The target is a nuclear transport factor 2 family protein from Noviherbaspirillum, possibly a single domain of it, and the binder is an antibody Fv.

Target sequence: MYGFELCRQYQDAINKGNLEQIMTLFAENASVSAPLTGRSTARKFHEWLFGTTKETITRLRCVFQSLDNNASLAMQLHYTWILNNGKTLEFDGVMIFEFSADRKTISKLTIIYDTEPIRTHVSQHALAAIR

Starting heavy and light chains: VH: EVKLHQSGAELVNPGASVKISCKAPGYTIANNFMEWVKQRPGHGLEWIGEINLKKGITNYNEKFKDKATFTADTSSNTAYMQLSSLTSDDSAVYYCAKKRARYWGQGTTVTVSS VL: DIELTQSPSSMYASLGERVTITCKASQDITIPRNWFQQKPGKSPKTLIYHTTNLGDGVPSRFSGSGSGQDYSLIISSLEFEDMGIYYCLQYHDNSLTFGGGTKLELK

Folding the sequences together gives this model.
Amino acid sequence: MYGFELCRQYQDAINKGNLEQIMTLFAENASVSAPLTGRSTARKFHEWLFGTTKETITRLRCVFQSLDNNASLAMQLHYTWILNNGKTLEFDGVMIFEFSADRKTISKLTIIYDTEPIRTHVSQHALAAIR
Amino acid sequence: EVKLHQSGAELVNPGASVKISCKAPGYTIANNFMEWVKQRPGHGLEWIGEINLKKGITNYNEKFKDKATFTADTSSNTAYMQLSSLTSDDSAVYYCAKKRARYWGQGTTVTVSS
Amino acid sequence: DIELTQSPSSMYASLGERVTITCKASQDITIPRNWFQQKPGKSPKTLIYHTTNLGDGVPSRFSGSGSGQDYSLIISSLEFEDMGIYYCLQYHDNSLTFGGGTKLELK
């Protein structure tokens, strides 16, 4: 499956919390679009993620491939976020991967999940950091 | 792969205090929390608590809140644990750990003599 | 707080034998469970994280499974270097709890 090994390596790096390993998987100008942060660089997004959570756990549920030219791949994941105050959030989401022309790196990651069960807990943590 | 480096062994008198350091590499693991664990023969492993290396926020196991004090130096990515009012029960190997005890330091032996 | 009960507390096994170590929590917990090994005089080494994932450099003969209260560590074919003490670890309610350990010795 086109790009699948790269997506599995990304999932592993997320589960390890290894920022530098993650950054090896993204193209230099790669972006991440995500519900709570909008569009940002891959580095800024992952710094935010690991600053917001004590631990991020993902479990793969299913993998999808675009029909036309293998231009993108999607992973349906189950998330467990342990927040800095110890609260645990569990939710499902989808990661959509687009790849560099040489197919060796991720050029864009789009993350989609329902923010309703999450946003008050994450927003409260971000506002608490204002103190 | 991830190497946590702890300060060396300590031999101390009862009633004294000791301070143990644990340095983490800043570039490999983005996780901000450092865990502290006590191990004695016959008593297994006990979680002492944790500190956020960037914010200094602490979370103590209630059993140890009057025994241990955590501090951190964010610029050097180093955590410290001070143990106070030492007794023979405090003689143990103390570990630091990251990622919910997935990565471990080499341990620091504290021996309280009389 | 929760309690983790490991079984057995100690055991002898032969080279090549399949070994199973269990870890039971006092209540159902959805957060994944970790396993680590400690050899005499050495610091702990993570074997399994997030219930089923192998740690770095851990041989494929190790595996983990379970959910809720009951988790297992399996060594499919015991090797000489597998002697040591095995611990489970659970995060729950903003704290870490360790199992009591399982000492594994060769016959």

The site spans helix and loop residues around N15 to E20, the stretch from F50 to R59, and a strand and loop around I82 and N84. Antibody residues are labelled heavy or light and numbered sequentially along each chain; all others belong to the target. Every structure here, and every gain, loss or lack of change in binding, is a computational estimate.

The first mutant is heavy Y27->D with light T30->R/Y49->K/H50->G. Heavy Y27 grazes E20, while light T30 and Y49 hydrogen-bond to target E90 and D12. Light H50 rests against N15 and I57 and hydrogen-bonds to E55. If these mutations are introduced, binding is predicted to weaken greatly. No reliable pose emerges, so the loss cannot be traced to any one of them.

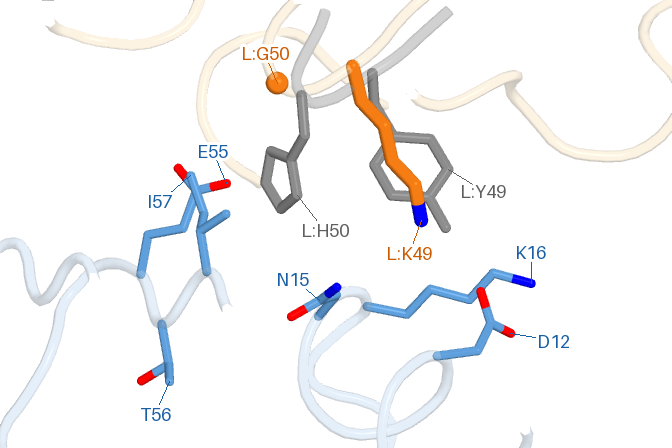
Light H50->G and Y49->K near target N15, E55 and I57, with old side chains gray, new ones orange and target residues blue. The close-ups each come from a single predicted structure, whose polar contacts are dashed; the description keeps to bonds found in a majority of the models.

Light N94->Q lengthens a CDR-L3 amide that hydrogen-bonds to K54 and lies against G86. This mutant seems, in the model, to bind far less strongly than the best design so far, which is still the start. Its placement is uncertain, but the extra methylene may leave the amide badly positioned.

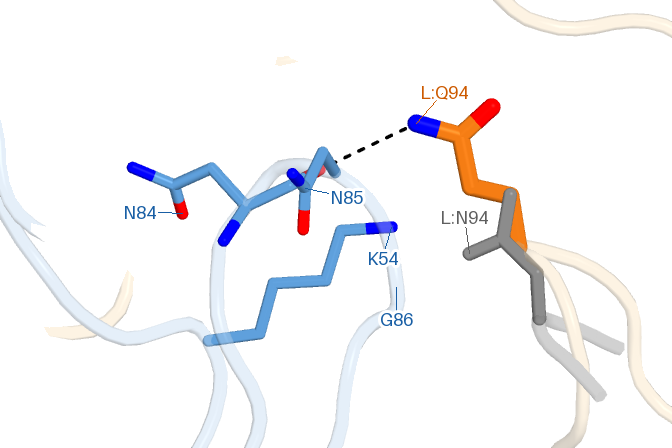
Light N94->Q beside target K54, N85 and G86.

Light D56->S removes a CDR-L2 charge that pairs with K16. Bearing this mutation, the antibody is predicted to bind with about the same strength, and it is not kept. Serine finds no lasting contact, and light Y49 loses its bond to D12, so both interactions appear dispensable.

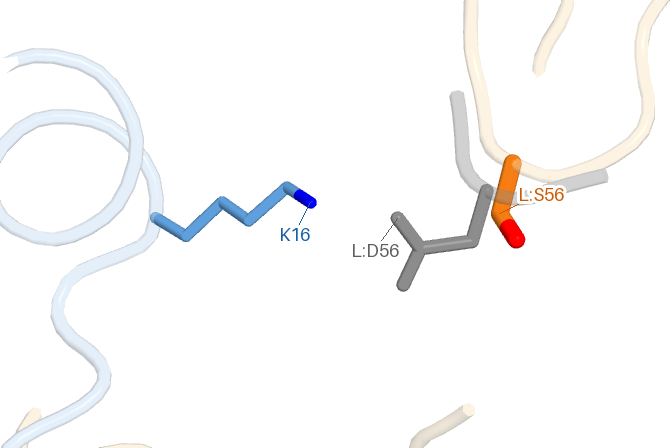
Light D56->S beside target K16.

Heavy N32->T/F33->L comes with light P32->R/H50->S. Heavy N32 brushes F50 and G51, and heavy F33 lies against K54 and N84. Light P32 and H50 both touch I57, the histidine also reaching N15 and E55. Following these mutations, the antibody is expected to bind far less tightly. The model cannot place it with confidence; losing rings on both chains may be responsible.

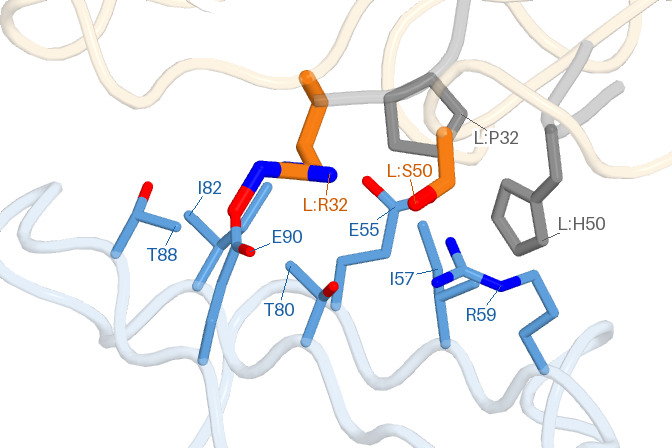
Light P32->R and H50->S near target E55, I57 and I82.

Light Y91->N replaces a CDR-L3 ring that sits on I82. The predicted effect is reduced affinity. Asparagine hardly reaches I82, and light I31 also slips off it, suggesting that this hydrophobic side chain needs a bulky cover.

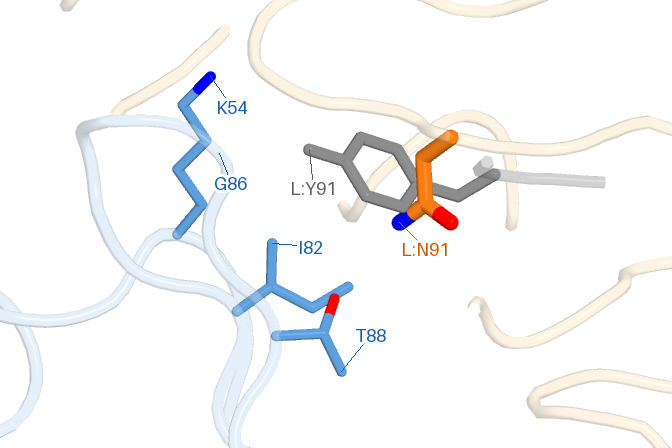
Light Y91->N beside target I82.

Heavy N31->Y/F33->S/Y103->H is paired with light I31->Y. Heavy N31 hydrogen-bonds to the K54 backbone, heavy F33 touches K54 and N84, heavy Y103 skims K16, and light I31 meets I82 and T88. The computed consequence is much worse binding, with no dependable pose. Heavy F33 again loses its ring, though the accompanying mutations prevent singling it out.

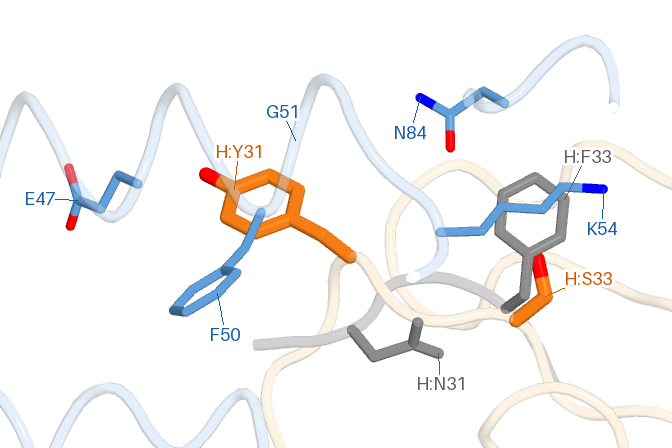
Heavy N31->Y and F33->S near target F50, K54 and N84.

Next comes heavy A30->I/K99->R with light T30->S/I31->D. Heavy A30 touches F50 and shares a backbone hydrogen bond with G17, and heavy K99 hovers near N15 and E55. Light T30 bonds to E90, and light I31 touches I82 and T88. If these mutations are made, predicted binding stays about the same, so they are set aside. Heavy R99 bonds to the N15 backbone and light D31 to T88, but the bonds to G17 and E90 go. Gains and losses may cancel.

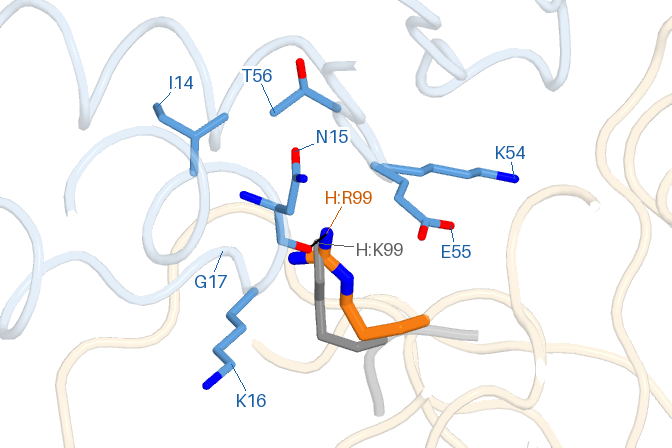
Heavy K99->R near target N15, K16 and E55.

Heavy A30->L on its own enlarges the CDR-H1 residue next to G17 and F50. The mutant seems to bind about as strongly as the best design so far, by prediction, and is not retained. Leucine lies along G17, N18 and L19 without the backbone bond, apparently an even trade.

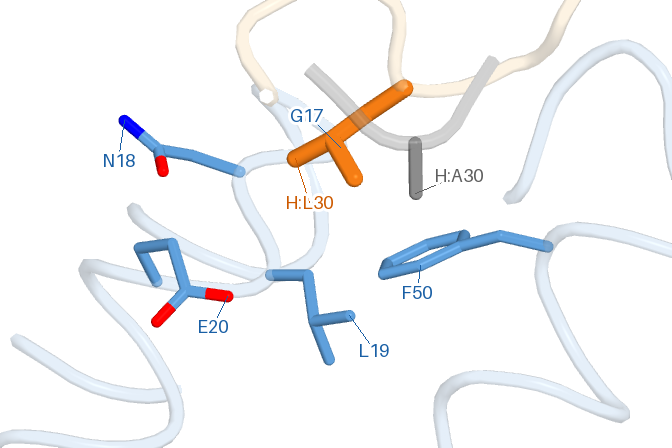
Heavy A30->L near target G17, N18, L19 and F50.

Heavy I29->L reshapes a neighbor that only skims K16 and G17. With this mutation, modelled binding strength is essentially unchanged, and the starting design stays. Leucine settles against N18, a contact that seems to add little.

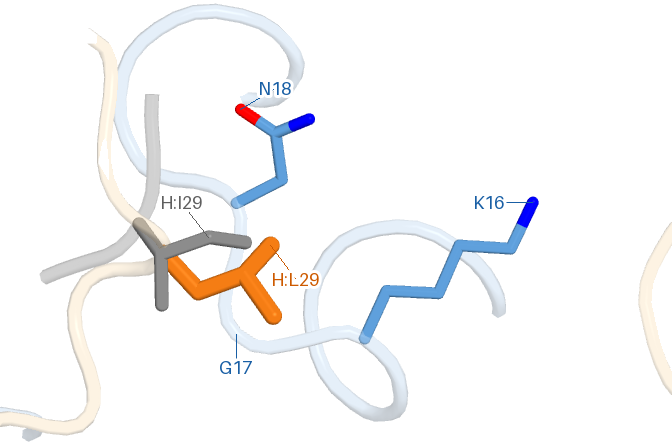
Heavy I29->L beside target K16, G17 and N18.

Heavy F33->W enlarges the CDR-H1 ring lying against K54 and N84. Following this mutation, the antibody is predicted to bind more tightly, and it becomes the best design so far. Tryptophan keeps both contacts and hydrogen-bonds to N84. The indole probably suits this spot because it offers a broad face for the lysine's aliphatic stem and an NH donor that phenylalanine lacks.

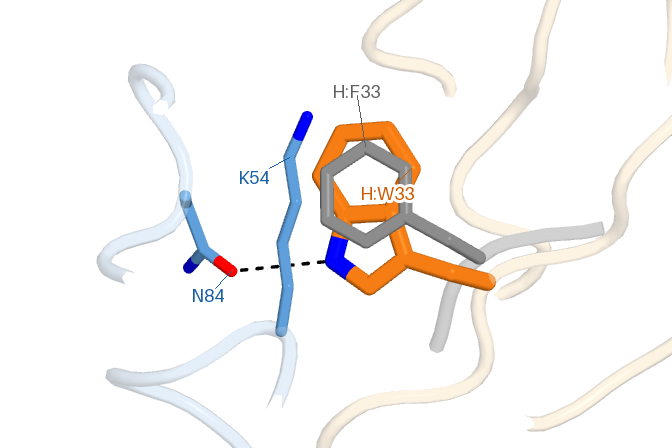
Heavy F33->W beside target K54 and N84.

Heavy Y27->N/N31->S and light P32->F/N53->F are added to that design. Heavy Y27 has no stable contact here, heavy N31 grazes K54, light P32 rests on I57, and light N53 brushes N15. The set is predicted to enhance affinity, and all of it is carried forward. Light F32 lies against E55, T80 and I82, and light F53 against I57 and R59, while the new heavy residues touch only lightly. Light H50 gains a backbone bond to R59, and light T30 loses its bond to E90. Aromatic cover over the target's strands is a plausible cause, although no mutation is tested separately.

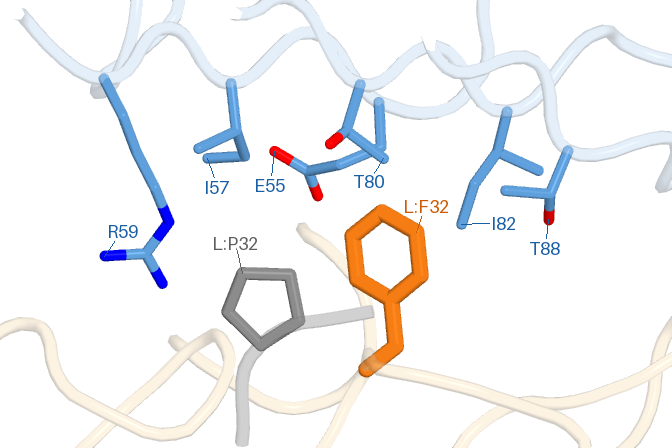
Light P32->F near target E55, T80 and I82.

Heavy N32->H alters a CDR-H1 residue at the fringe of F50 and G51. Computed binding holds about level, and the mutation is left out. Histidine is just as distant from the target, which likely explains the lack of effect.

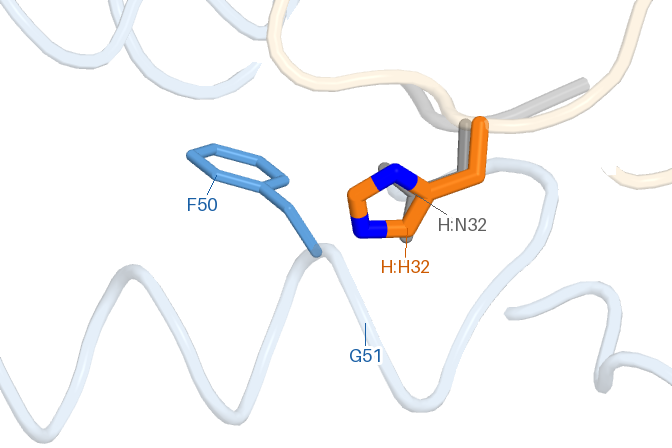
Heavy N32->H near target F50 and G51.

Heavy E50->W replaces the CDR-H2 acid that forms a salt bridge with K54. If it is introduced, binding is predicted to weaken sharply. Tryptophan scarcely touches the lysine, and heavy W33 loses its bond to N84. K54 probably needs its countercharge, and the added bulk may disturb the neighboring ring.

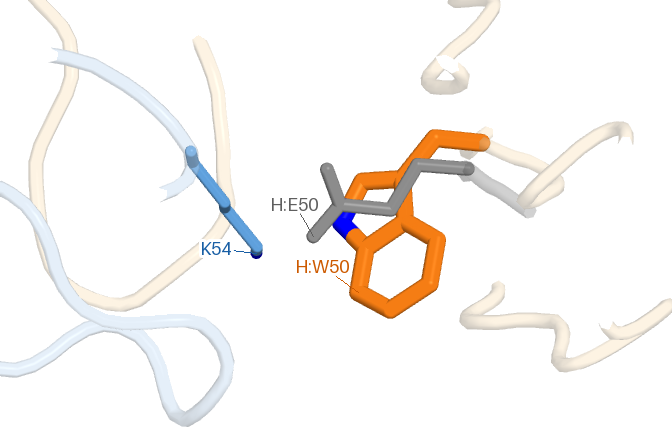
Heavy E50->W beside target K54.

Heavy W33->L exchanges the indole that touches K54 and bonds to N84 for an aliphatic side chain. The mutant seems, as modelled, to bind far less strongly than the best design so far. Leucine still meets K54 but not N84, and heavy R100 no longer rests against K54 or I82. Hydrophobicity alone appears insufficient: the position favors a large ring, ideally with a hydrogen-bond donor.

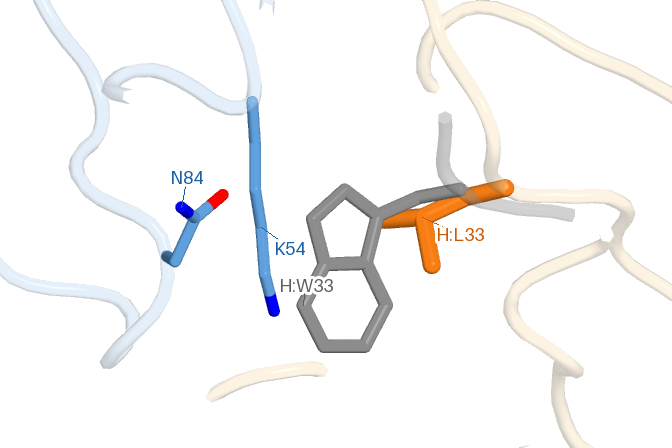
Heavy W33->L beside target K54 and N84.

Heavy E50->D/R100->A/R102->T is combined with light N94->H. Heavy E50 pairs with K54, and heavy R100 bonds to its backbone. Heavy R102 pairs with E55 and bonds to the N15 backbone, while light N94 bonds to K54 and the N85 backbone. Bearing these mutations, the antibody is predicted to bind less strongly. Heavy D50 keeps the salt bridge, and light H94 keeps the bond to N85 but not to K54. Heavy A100 and T102 contribute almost no contact, so losing the CDR-H3 arginines is a likely, though unisolated, cause.

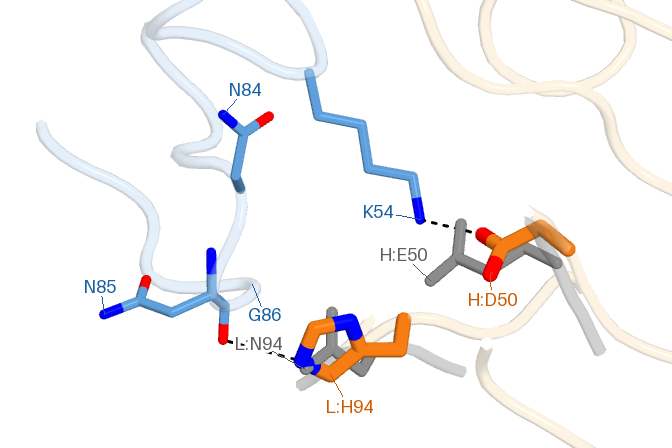
Light N94->H and heavy E50->D near target K54, N85 and G86.

Heavy S31->H enlarges a CDR-H1 residue that only brushes G17 and K54. Following this mutation, the antibody is expected to bind more tightly, making it the best design so far. Histidine nestles against F50 and the stretch from T53 to T56, hydrogen-bonding to T53. Heavy N27 also gains backbone bonds with L19 and E20. The polar ring probably fills space that serine leaves empty and helps seat the loop.

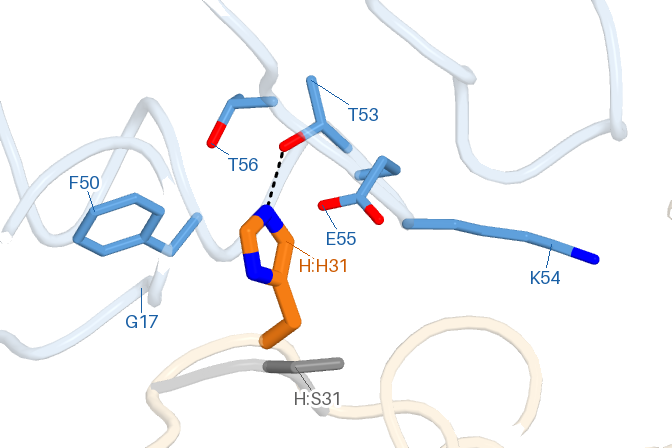
Heavy S31->H among target F50, T53, K54, E55 and T56.

Light T52->D puts a charge on a CDR-L2 residue that hydrogen-bonds to R59. The mutation is predicted to be affinity-neutral and is not adopted. Aspartate forms a salt bridge with R59, but heavy R102 loses its own with E55, perhaps offsetting the gain.

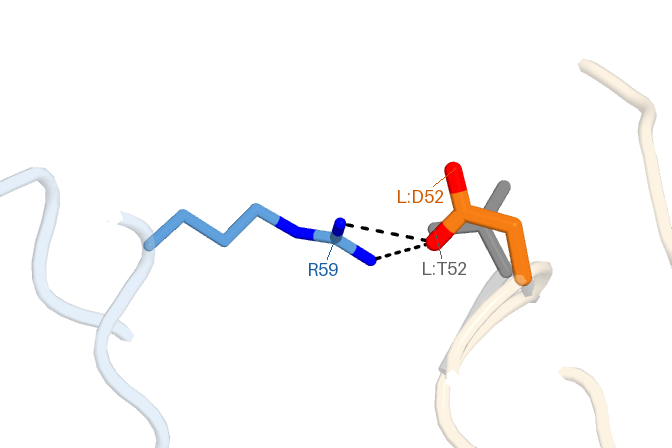
Light T52->D beside target R59.

The best design overall carries heavy Y27->N/N31->H/F33->W and light P32->F/N53->F. It is predicted to bind far better than the start, with a confidently modelled interface.

Final sequences: VH: EVKLHQSGAELVNPGASVKISCKAPGNTIAHNWMEWVKQRPGHGLEWIGEINLKKGITNYNEKFKDKATFTADTSSNTAYMQLSSLTSDDSAVYYCAKKRARYWGQGTTVTVSS VL: DIELTQSPSSMYASLGERVTITCKASQDITIFRNWFQQKPGKSPKTLIYHTTFLGDGVPSRFSGSGSGQDYSLIISSLEFEDMGIYYCLQYHDNSLTFGGGTKLELK

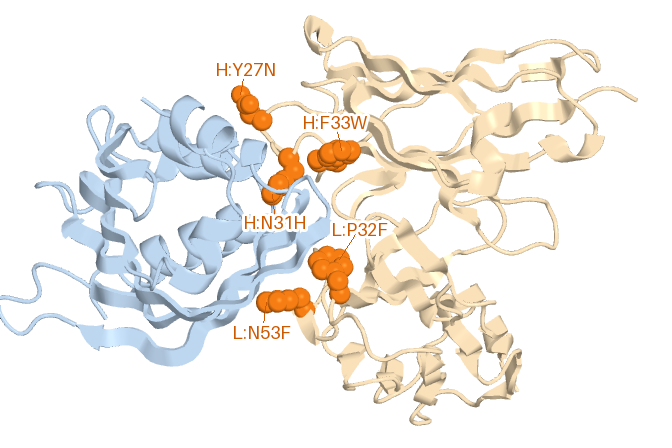
The final complex, with the target pale blue, the antibody pale orange and side chains that differ from the start as orange spheres.

The predictions favor a binder built around target K54, with an acid at heavy 50, tryptophan at heavy 33 reaching on to N84, and asparagine at light 94. Beside these, they favor histidine at heavy 31 for F50 and T53, and probably the arginines at heavy 100 and 102 for the K54 backbone, N15 and E55. Target I82 and I57 appear to want aromatic cover, from tyrosine at light 91 and the jointly introduced phenylalanines at light 32 and 53. Little is predicted to hinge on the mutations tried at heavy 29, 30 and 32, or on salt bridges to K16 and R59. The changes to avoid are shrinking the rings at heavy 33 or light 91, replacing the heavy 50 acid with a bulky neutral residue, and lengthening light 94 to glutamine.